# Redesigning an antibody Fv against a Sphaerobacter protein

The target is a halobacterial output domain-containing protein from Sphaerobacter, possibly just one domain of it. The binding site spans part of a helix, several strands and nearby loops.

Target sequence: MGDRKEPIELPPAPVRHALAVAARAAGVDPEQVTLLGYEAVTWPDAALGAPEPGRLYAQVLTPGYRVHLRVDGRAMTYHTDQGQRVVPAR

Starting antibody Fv: VH: QVQLVQSGAEVKKPGASVKVSCKASGYRFDFGPTHWVRQAPGQGLEWMGWISNVTGKANYTQMFQGRVTMTRDTSISTAYMEVSRLRSDDTAVYYCARIFEESWLDDGEDVWGKGTTVTVSS VL: QSALTQPPSASGSPGQSVTISCTGTSSDIGGYDYVSWYQQHPGKAPKLMIYEVSKRPSGVPDRFSGSKSGNTASLTVSGLQAEDEADYYCSSETKNRRYVFGGGTKLTVL

Predicted starting complex, target first:
Amino acid sequence: MGDRKEPIELPPAPVRHALAVAARAAGVDPEQVTLLGYEAVTWPDAALGAPEPGRLYAQVLTPGYRVHLRVDGRAMTYHTDQGQRVVPAR
Amino acid sequence: QVQLVQSGAEVKKPGASVKVSCKASGYRFDFGPTHWVRQAPGQGLEWMGWISNVTGKANYTQMFQGRVTMTRDTSISTAYMEVSRLRSDDTAVYYCARIFEESWLDDGEDVWGKGTTVTVSS
Amino acid sequence: QSALTQPPSASGSPGQSVTISCTGTSSDIGGYDYVSWYQQHPGKAPKLMIYEVSKRPSGVPDRFSGSKSGNTASLTVSGLQAEDEADYYCSSETKNRRYVFGGGTKLTVL
């Protein structure tokens, strides 16, 4: 019963960072954020698929992730690049 | 375009309560906290607490223990702060703010309301 | 109430540099990287100048810089200009995601 282990595979670092950002924004511990799933995306520009009105963004293809998570029973979506940028989506 | 619009000035007597509203526009209100900060006449800034607009849970300074309630209504992008059992030393300008805490929100911008003057006098 | 100690005043001539200190403890400045600096002109709301110790918001000129060492954070304003005359407040995270401000420093441009 306890002698068989599945390997623990960590999500990519930008996805783990998005969980931390979401937890801090919500005022909860990171363990209270549930990762529902993620997918790799190449965004058309530096807005990471979530542009703010009236803002300008570098027009460069930006690899990253779409991150689906749950905080306090609410499903939320964040977009990332391959580094430290994390922006909320819908 | 990003702004916080606060309710108007209030004059109260000691022992009363005051509730200040703070309506947000131009950003994703329910993805981050709203902070409340006050400033008594001629004095410095005093952090009162924040409310998570995500969860509706608040984190208060110990000095306001039991006297301050922070709430929000995400359907109208509005945060509220209520101080009960007012004393004369609660006379201050009360600010709501979106304080930039992480690079993820809006390229390092913060937003402050213009403040709501609350005067407590007998 | 101020848990962070700032000098009550600072001054400099146009073009000079001024450094404002903000001293706390290991329970705030020394233990957390959420250290910010705010500028406040008379009658106006505070404006964020520095966050996360040393980062500048968009639109803040690079003559404003922040740093920390141990329990002391510093704001340096180089190339001092008349419009820099204002009150400056530091802030820091404390335990349980709470925050505290310094007492403020009145910066005078001579």

All structures and binding outcomes here are predictions, with no experimental affinity data behind them. Numbering is sequential along each chain. Each mutant is made from the best design so far, and its substitutions are carried forward only where stated.

## Heavy-chain R28T + E102R

Problem: In CDR-H1, Arg28 packs against target Ala50 and Pro88 and forms a salt bridge with Glu52. Glu102, in CDR-H3, has no steady contact. Does R28T + E102R weaken predicted binding?

Solution: No, it is about unchanged. Thr28 only grazes target Pro88 and Arg90, Arg102 brushes Gln84, and heavy-chain Asp106 gains packing against target Arg85. The salt bridge may be dispensable, or its loss offset.

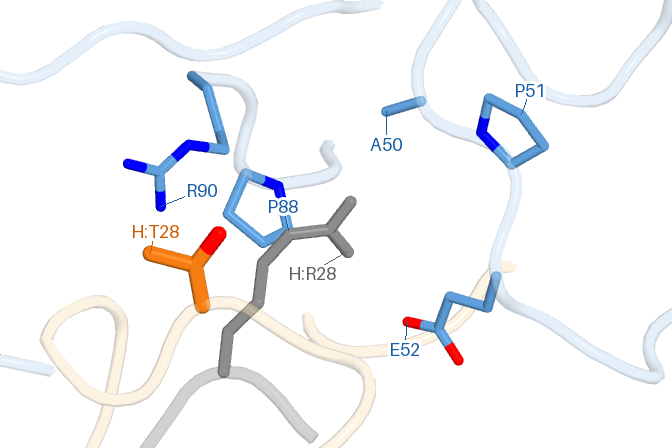
Heavy-chain R28T near target Glu52, Pro88 and Arg90, with the old side chain gray, the new one orange and target residues blue. Throughout, dashed lines are the polar contacts of just the one model drawn; the discussion ignores those that don't recur across predictions.

## Light-chain R97N

Problem: Arg97, in CDR-L3, lies against target Arg24 despite their like charges and hydrogen-bonds to its backbone. Is R97N predicted to improve on the best design so far?

Solution: No, it is a large step backward. The complex cannot be modelled reliably. Asparagine may be too short to preserve those contacts.

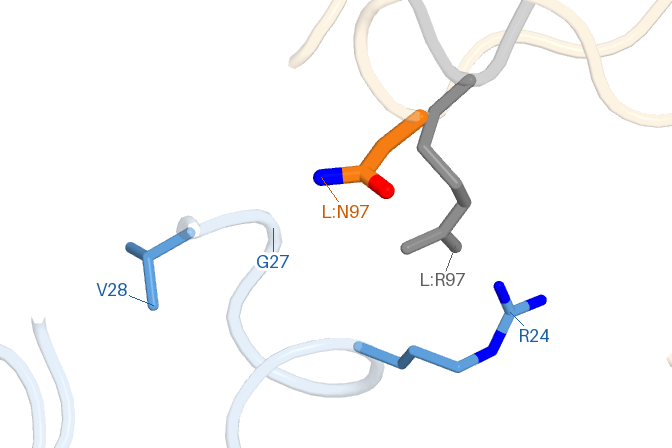
Light-chain R97N near target Arg24, Gly27 and Val28.

## Light-chain R97S

Problem: Would R97S, replacing the same partner of target Arg24 with serine, be expected to raise or lower binding?

Solution: Lower it sharply, with no dependable binding geometry emerging. Arginine's reach apparently matters more than relieving the charge repulsion.

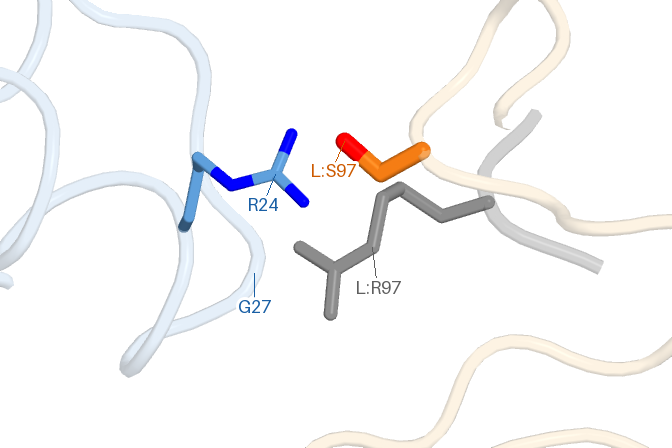
Light-chain R97S near target Arg24 and Gly27.

## Heavy-chain T55N + light-chain Y34D

Problem: Thr55, in CDR-H2, rests on target Ala26 and Asp72, and Tyr34, in CDR-L1, on target Arg24. Does T55N + Y34D weaken predicted binding?

Solution: Yes, greatly, and the antibody's placement becomes uncertain. Losing threonine's branched shape or tyrosine's ring could be responsible; this mutant cannot separate them.

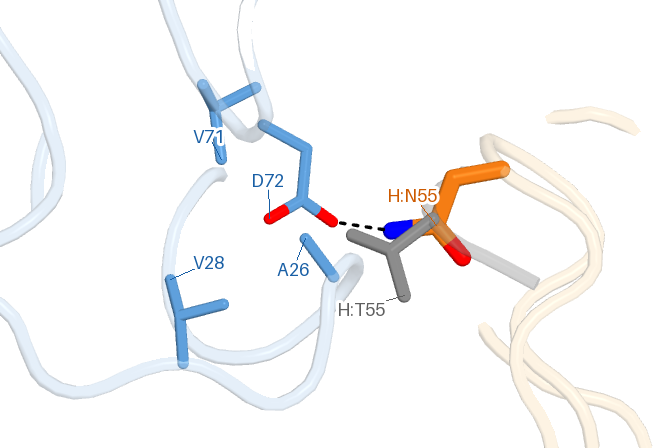
Heavy-chain T55N near target Ala26 and Asp72.

## Heavy-chain E101K

Problem: Glu101, in CDR-H3, forms a salt bridge with target Arg24. Is E101K a predicted improvement?

Solution: No, it is far worse, and no convincing complex forms in the model. Lysine probably brings repulsion to a spot already holding target Arg24 and light-chain Arg97.

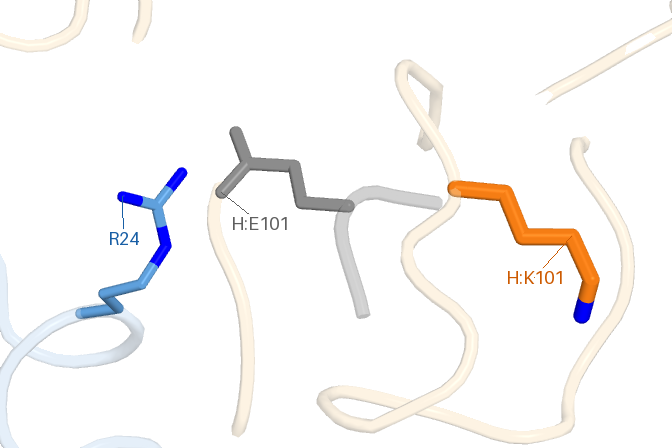
Heavy-chain E101K near target Arg24.

## Heavy-chain D106E

Problem: Asp106, in CDR-H3, sits near target Glu52, which is also negative. Would D106E be expected to raise or lower binding?

Solution: Neither, most likely. Glu106 keeps the charge and only skims target Arg55, so the extra length seems to add little.

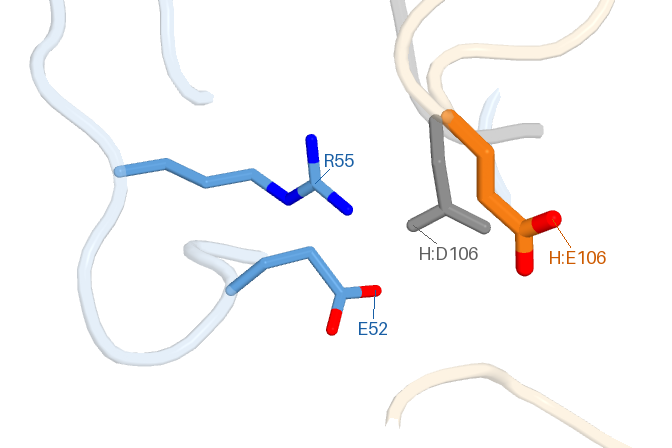
Heavy-chain D106E near target Glu52 and Arg55.

## Heavy-chain W50Y + light-chain R97Q

Problem: Trp50, in CDR-H2, covers target Gly27, while Arg97 holds target Arg24. Does W50Y + R97Q weaken predicted binding?

Solution: Yes. Both new residues contact target Gly27, but Gln97 leaves Arg24. Heavy-chain Arg28, Phe31 and Val54 also lose packing against target Pro88, Tyr78 and Ala26, respectively. The other Arg97 mutants make R97Q the likelier cause, though W50Y may contribute.

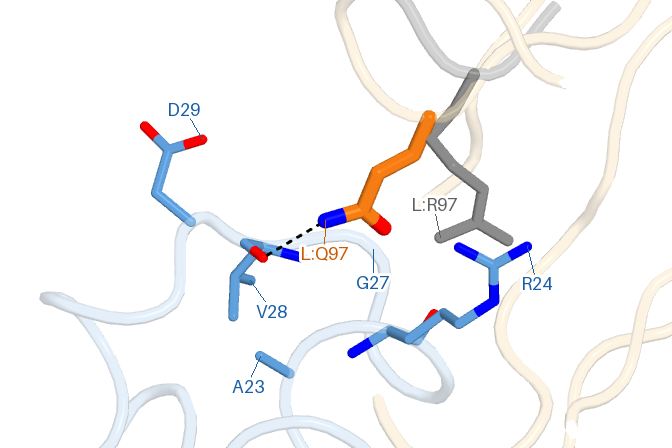
Light-chain R97Q near target Arg24 and Gly27.

## Heavy-chain V54I + light-chain Y34H

Problem: Val54, in CDR-H2, packs against target Ala26 and Met76, and Tyr34 against target Arg24. Is V54I + Y34H predicted to beat the best design so far?

Solution: No, they are roughly equal. Ile54 additionally reaches target Ala25, and His34 hydrogen-bonds to Arg24. Both may be neutral here, or their effects may cancel.

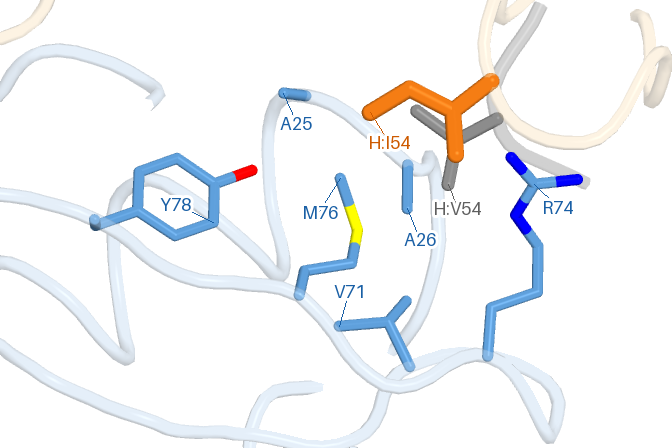
Heavy-chain V54I near target Ala25, Ala26 and Met76.

## Heavy-chain F31I

Problem: Phe31, in CDR-H1, nestles against target Met76, Tyr78 and Pro88. Would F31I be expected to raise or lower binding?

Solution: Neither. Ile31 retains only Pro88, while heavy-chain Arg28 trades its salt bridge with target Glu52 for a hydrogen bond to the Ala89 backbone. A smaller hydrophobic side chain seems sufficient.

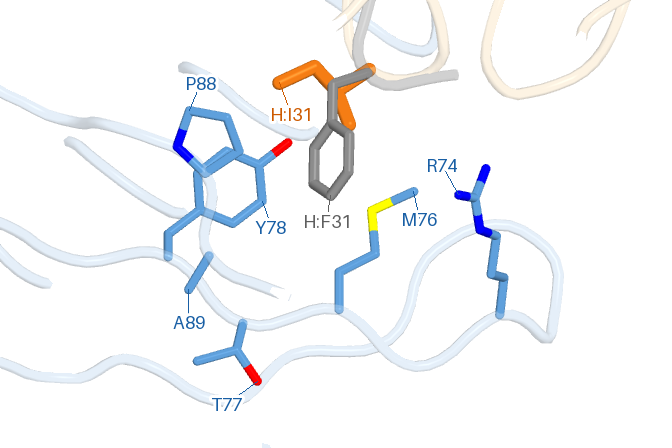
Heavy-chain F31I near target Met76, Tyr78 and Pro88.

## Heavy-chain P33A + E102P

Problem: Pro33, in CDR-H1, just brushes target Ala25, and Glu102 has no steady partner. Does P33A + E102P weaken predicted binding?

Solution: No, it strengthens it, and both substitutions are carried forward. Ala33 and Pro102 only graze target Ala25 and Arg24, respectively. Heavy-chain Val54 gains packing against target Ala25, and heavy-chain Thr55 a hydrogen bond to the target's Ala26 backbone.

Heavy-chain Arg28 and Glu101 lose their salt bridges to target Glu52 and Arg24, so neither bridge appears essential. Exchanging prolines may reshape the loops to fit the helix better, but neither substitution can take the credit alone.

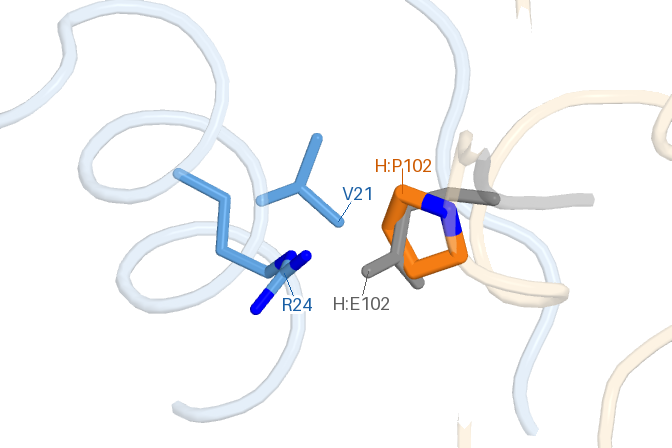
Heavy-chain E102P near target Val21 and Arg24.

## Light-chain N96G

Problem: Asn96, in CDR-L3, makes no lasting target contact. Is N96G a predicted improvement?

Solution: Yes, and it is carried forward. Gly96 has no steady contact either, so contacts do not explain the gain. Glycine's backbone freedom might help position the neighbouring Arg97.

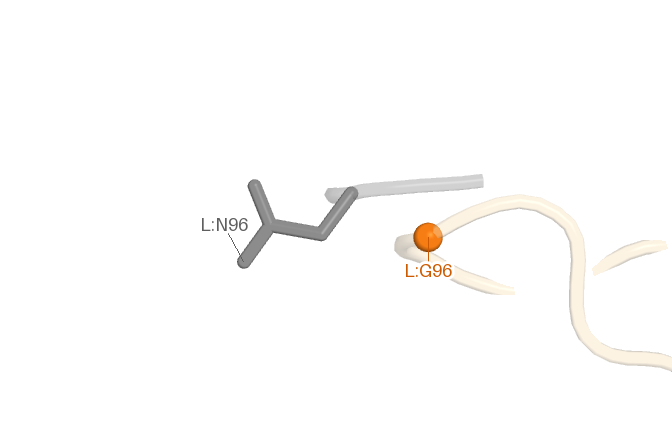
Light-chain N96G, with no target residue close enough to draw.

## Heavy-chain K57R

Problem: Lys57, in CDR-H2, lightly touches target Ala26, Gly27 and Val28. Would K57R be expected to raise or lower binding?

Solution: Lower it, most likely. Arg57 packs against target Val28 and forms a salt bridge with Asp72, and light-chain Arg97 bonds to the target's Val28 backbone. However, heavy-chain Val2 and Arg98 lose the contacts they make with target Glu52 in the best design so far. The local gain may pull the antibody away from that loop.

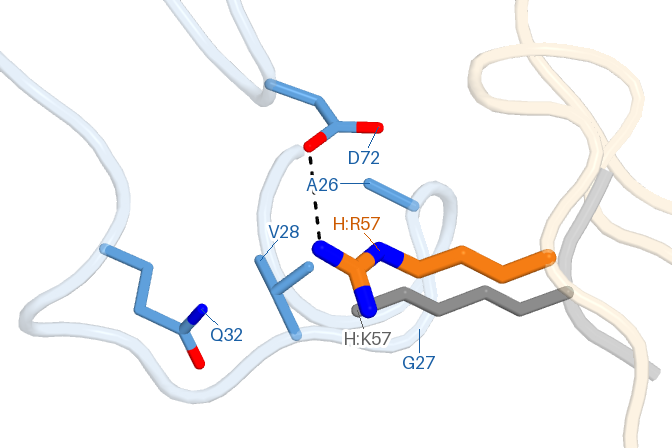
Heavy-chain K57R near target Val28 and Asp72.

## Light-chain Y34H

Problem: Tyr34 still lies against target Arg24. Does Y34H, now on its own, weaken predicted binding?

Solution: No, it strengthens it and is carried forward. His34 makes only glancing contact with Arg24, which does not explain the gain. The earlier neutral result may reflect the accompanying V54I or the different background.

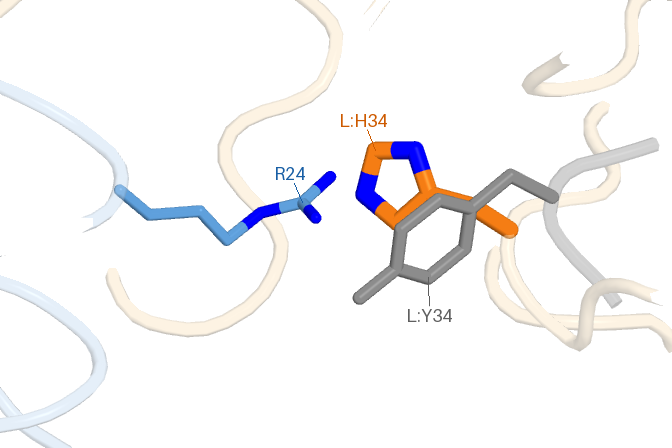
Light-chain Y34H near target Arg24.

## Heavy-chain K57R with light-chain His34 in place

Problem: Lys57 now skims target Ala26 and Gly27. Is K57R predicted to improve on this version?

Solution: No, it is a large step backward. Arg57 again engages target Val28 and Asp72, and heavy-chain Trp104 gains packing against target Val21. Heavy-chain Val2 and Arg98 again lose target Glu52, supporting the idea of a costly shift.

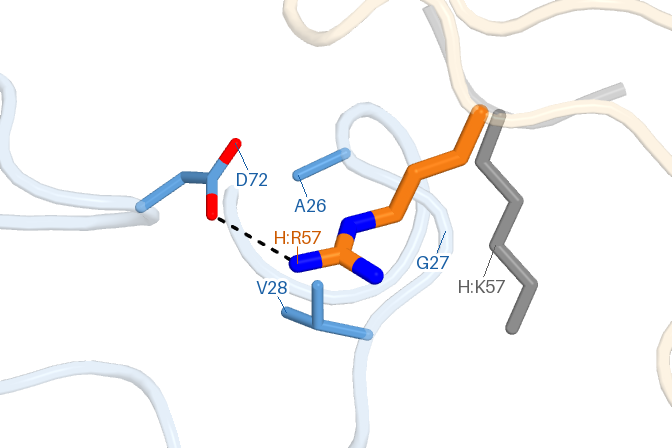
Heavy-chain K57R near target Ala26, Gly27, Val28 and Asp72.

## Light-chain K95S

Problem: Lys95, in CDR-L3, has no steady partner on the target. Would K95S be expected to raise or lower binding?

Solution: Lower it. Ser95 also lacks a partner, and light-chain His34 actually gains packing against target Arg24. The contacts leave the decline unexplained.

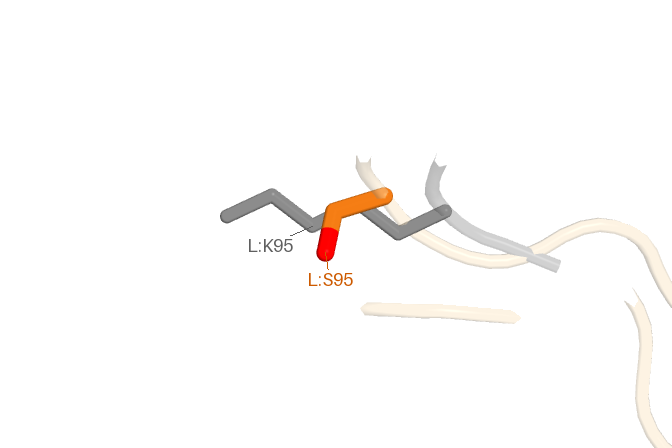
Light-chain K95S, with no target residue close enough to draw.

## Heavy-chain D107G

Problem: Asp107, in CDR-H3, rests against target Arg55. Does D107G weaken predicted binding?

Solution: Yes, by a wide margin. Gly107 makes no steady contact, and heavy-chain Val2 and Arg98 lose target Glu52. Light-chain Arg97 moves its backbone hydrogen bonding from target Arg24 to Ala23 and Val28. Removing the acid beside Arg55 and loosening the loop may unseat the antibody.

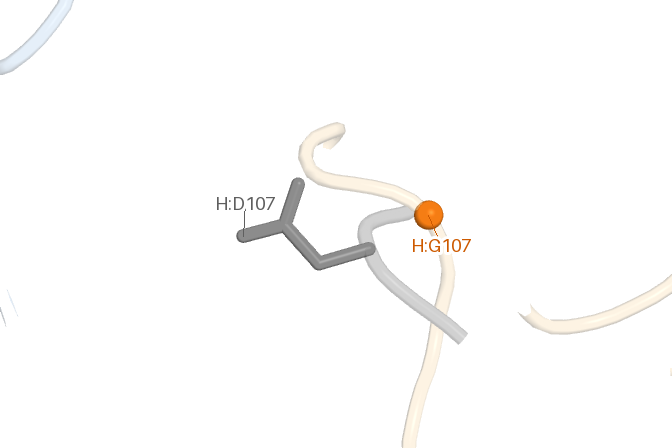
Heavy-chain D107G, with the old binder laid onto the new pose and no target residue close enough to draw.

## Heavy-chain G108A

Problem: Gly108, in CDR-H3, has no lasting target contact. Is G108A a predicted improvement?

Solution: No, it is far worse. Ala108 makes no steady contact either. Heavy-chain Arg28 and Asp30 pick up target Arg90, but heavy-chain Val2 loses target Glu52, and Arg28 loses its bond to the target's Ala89 backbone. The loop may need a bend that glycine adopts more easily.

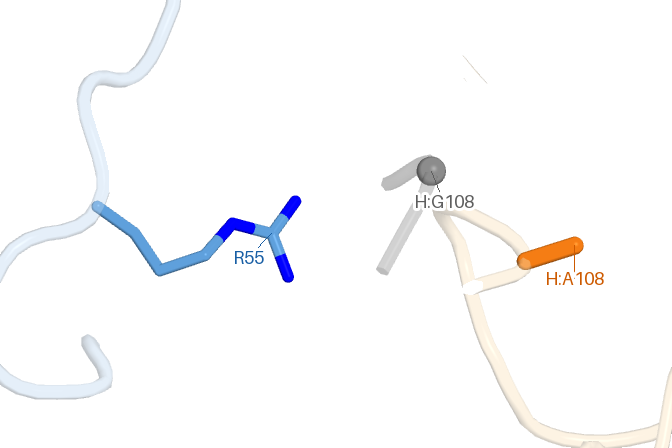
Heavy-chain G108A near target Arg55.

## Heavy-chain R28N + V54I

Problem: Arg28 packs against target Pro88, bonds to the Ala89 backbone and sits near the like-charged Arg74. Val54 touches target Ala25, Ala26 and Met76. Would R28N + V54I be expected to raise or lower binding?

Solution: Lower it, most likely. Asn28 keeps the packing against target Pro88 and bonds to its backbone, and Ile54 adds target Val71. Heavy-chain Asp30, however, loses its backbone hydrogen bond to target Arg74. That loss may matter, and either substitution could cause it.

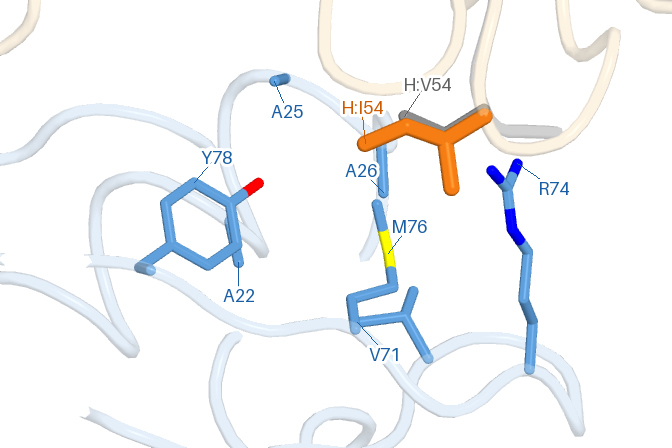
Heavy-chain V54I near target Ala25, Ala26, Val71 and Met76.

## What this target wants from a binder

The best design overall carries heavy-chain P33A + E102P and light-chain Y34H + N96G. It is predicted to bind far better than the starting antibody, with moderate confidence in its modelled interface.

Final sequence: VH: QVQLVQSGAEVKKPGASVKVSCKASGYRFDFGATHWVRQAPGQGLEWMGWISNVTGKANYTQMFQGRVTMTRDTSISTAYMEVSRLRSDDTAVYYCARIFEPSWLDDGEDVWGKGTTVTVSS VL: QSALTQPPSASGSPGQSVTISCTGTSSDIGGYDHVSWYQQHPGKAPKLMIYEVSKRPSGVPDRFSGSKSGNTASLTVSGLQAEDEADYYCSSETKGRRYVFGGGTKLTVL

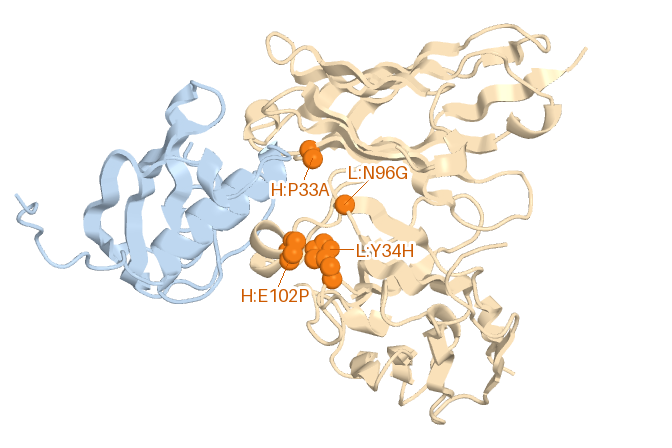
The final complex, with the target pale blue, the binder pale orange and side chains that differ from the start as orange spheres.

At target Arg24, the predictions favor arginine at light-chain position 97, alongside a salt bridge from light-chain Glu93 and a hydrogen bond from light-chain Tyr99. Nearby, light-chain position 34 does better with histidine than tyrosine in the improved background.

At target Glu52 and Arg55, they favor keeping complementary charges: heavy-chain Arg98 for the former, heavy-chain Asp107 and Glu109 for the latter. Heavy-chain Val2 adds packing against target Glu52 and Pro53.

Between these regions, hydrophobic heavy-chain Phe31, Val54 and Trp104 cover target Ala25, Ala26, Met76, Tyr78 and Pro88. Heavy-chain Ser52 and Thr55 hydrogen-bond to the target's helix backbone, and heavy-chain Asp30 pairs with target Arg74. Several of these supporting residues are never varied, so their roles rest on the model alone.

The predicted gains come from residues with little direct contact in the final design, suggesting that loop shape matters. The predictions favor heavy-chain Ala33 with Pro102, and glycine at light-chain 96 and heavy-chain 108. They argue against shortening light-chain Arg97 or Lys95, putting lysine at heavy-chain 101, removing heavy-chain Asp107, or adding a salt bridge through heavy-chain Arg57 at the expense of contacts with target Glu52.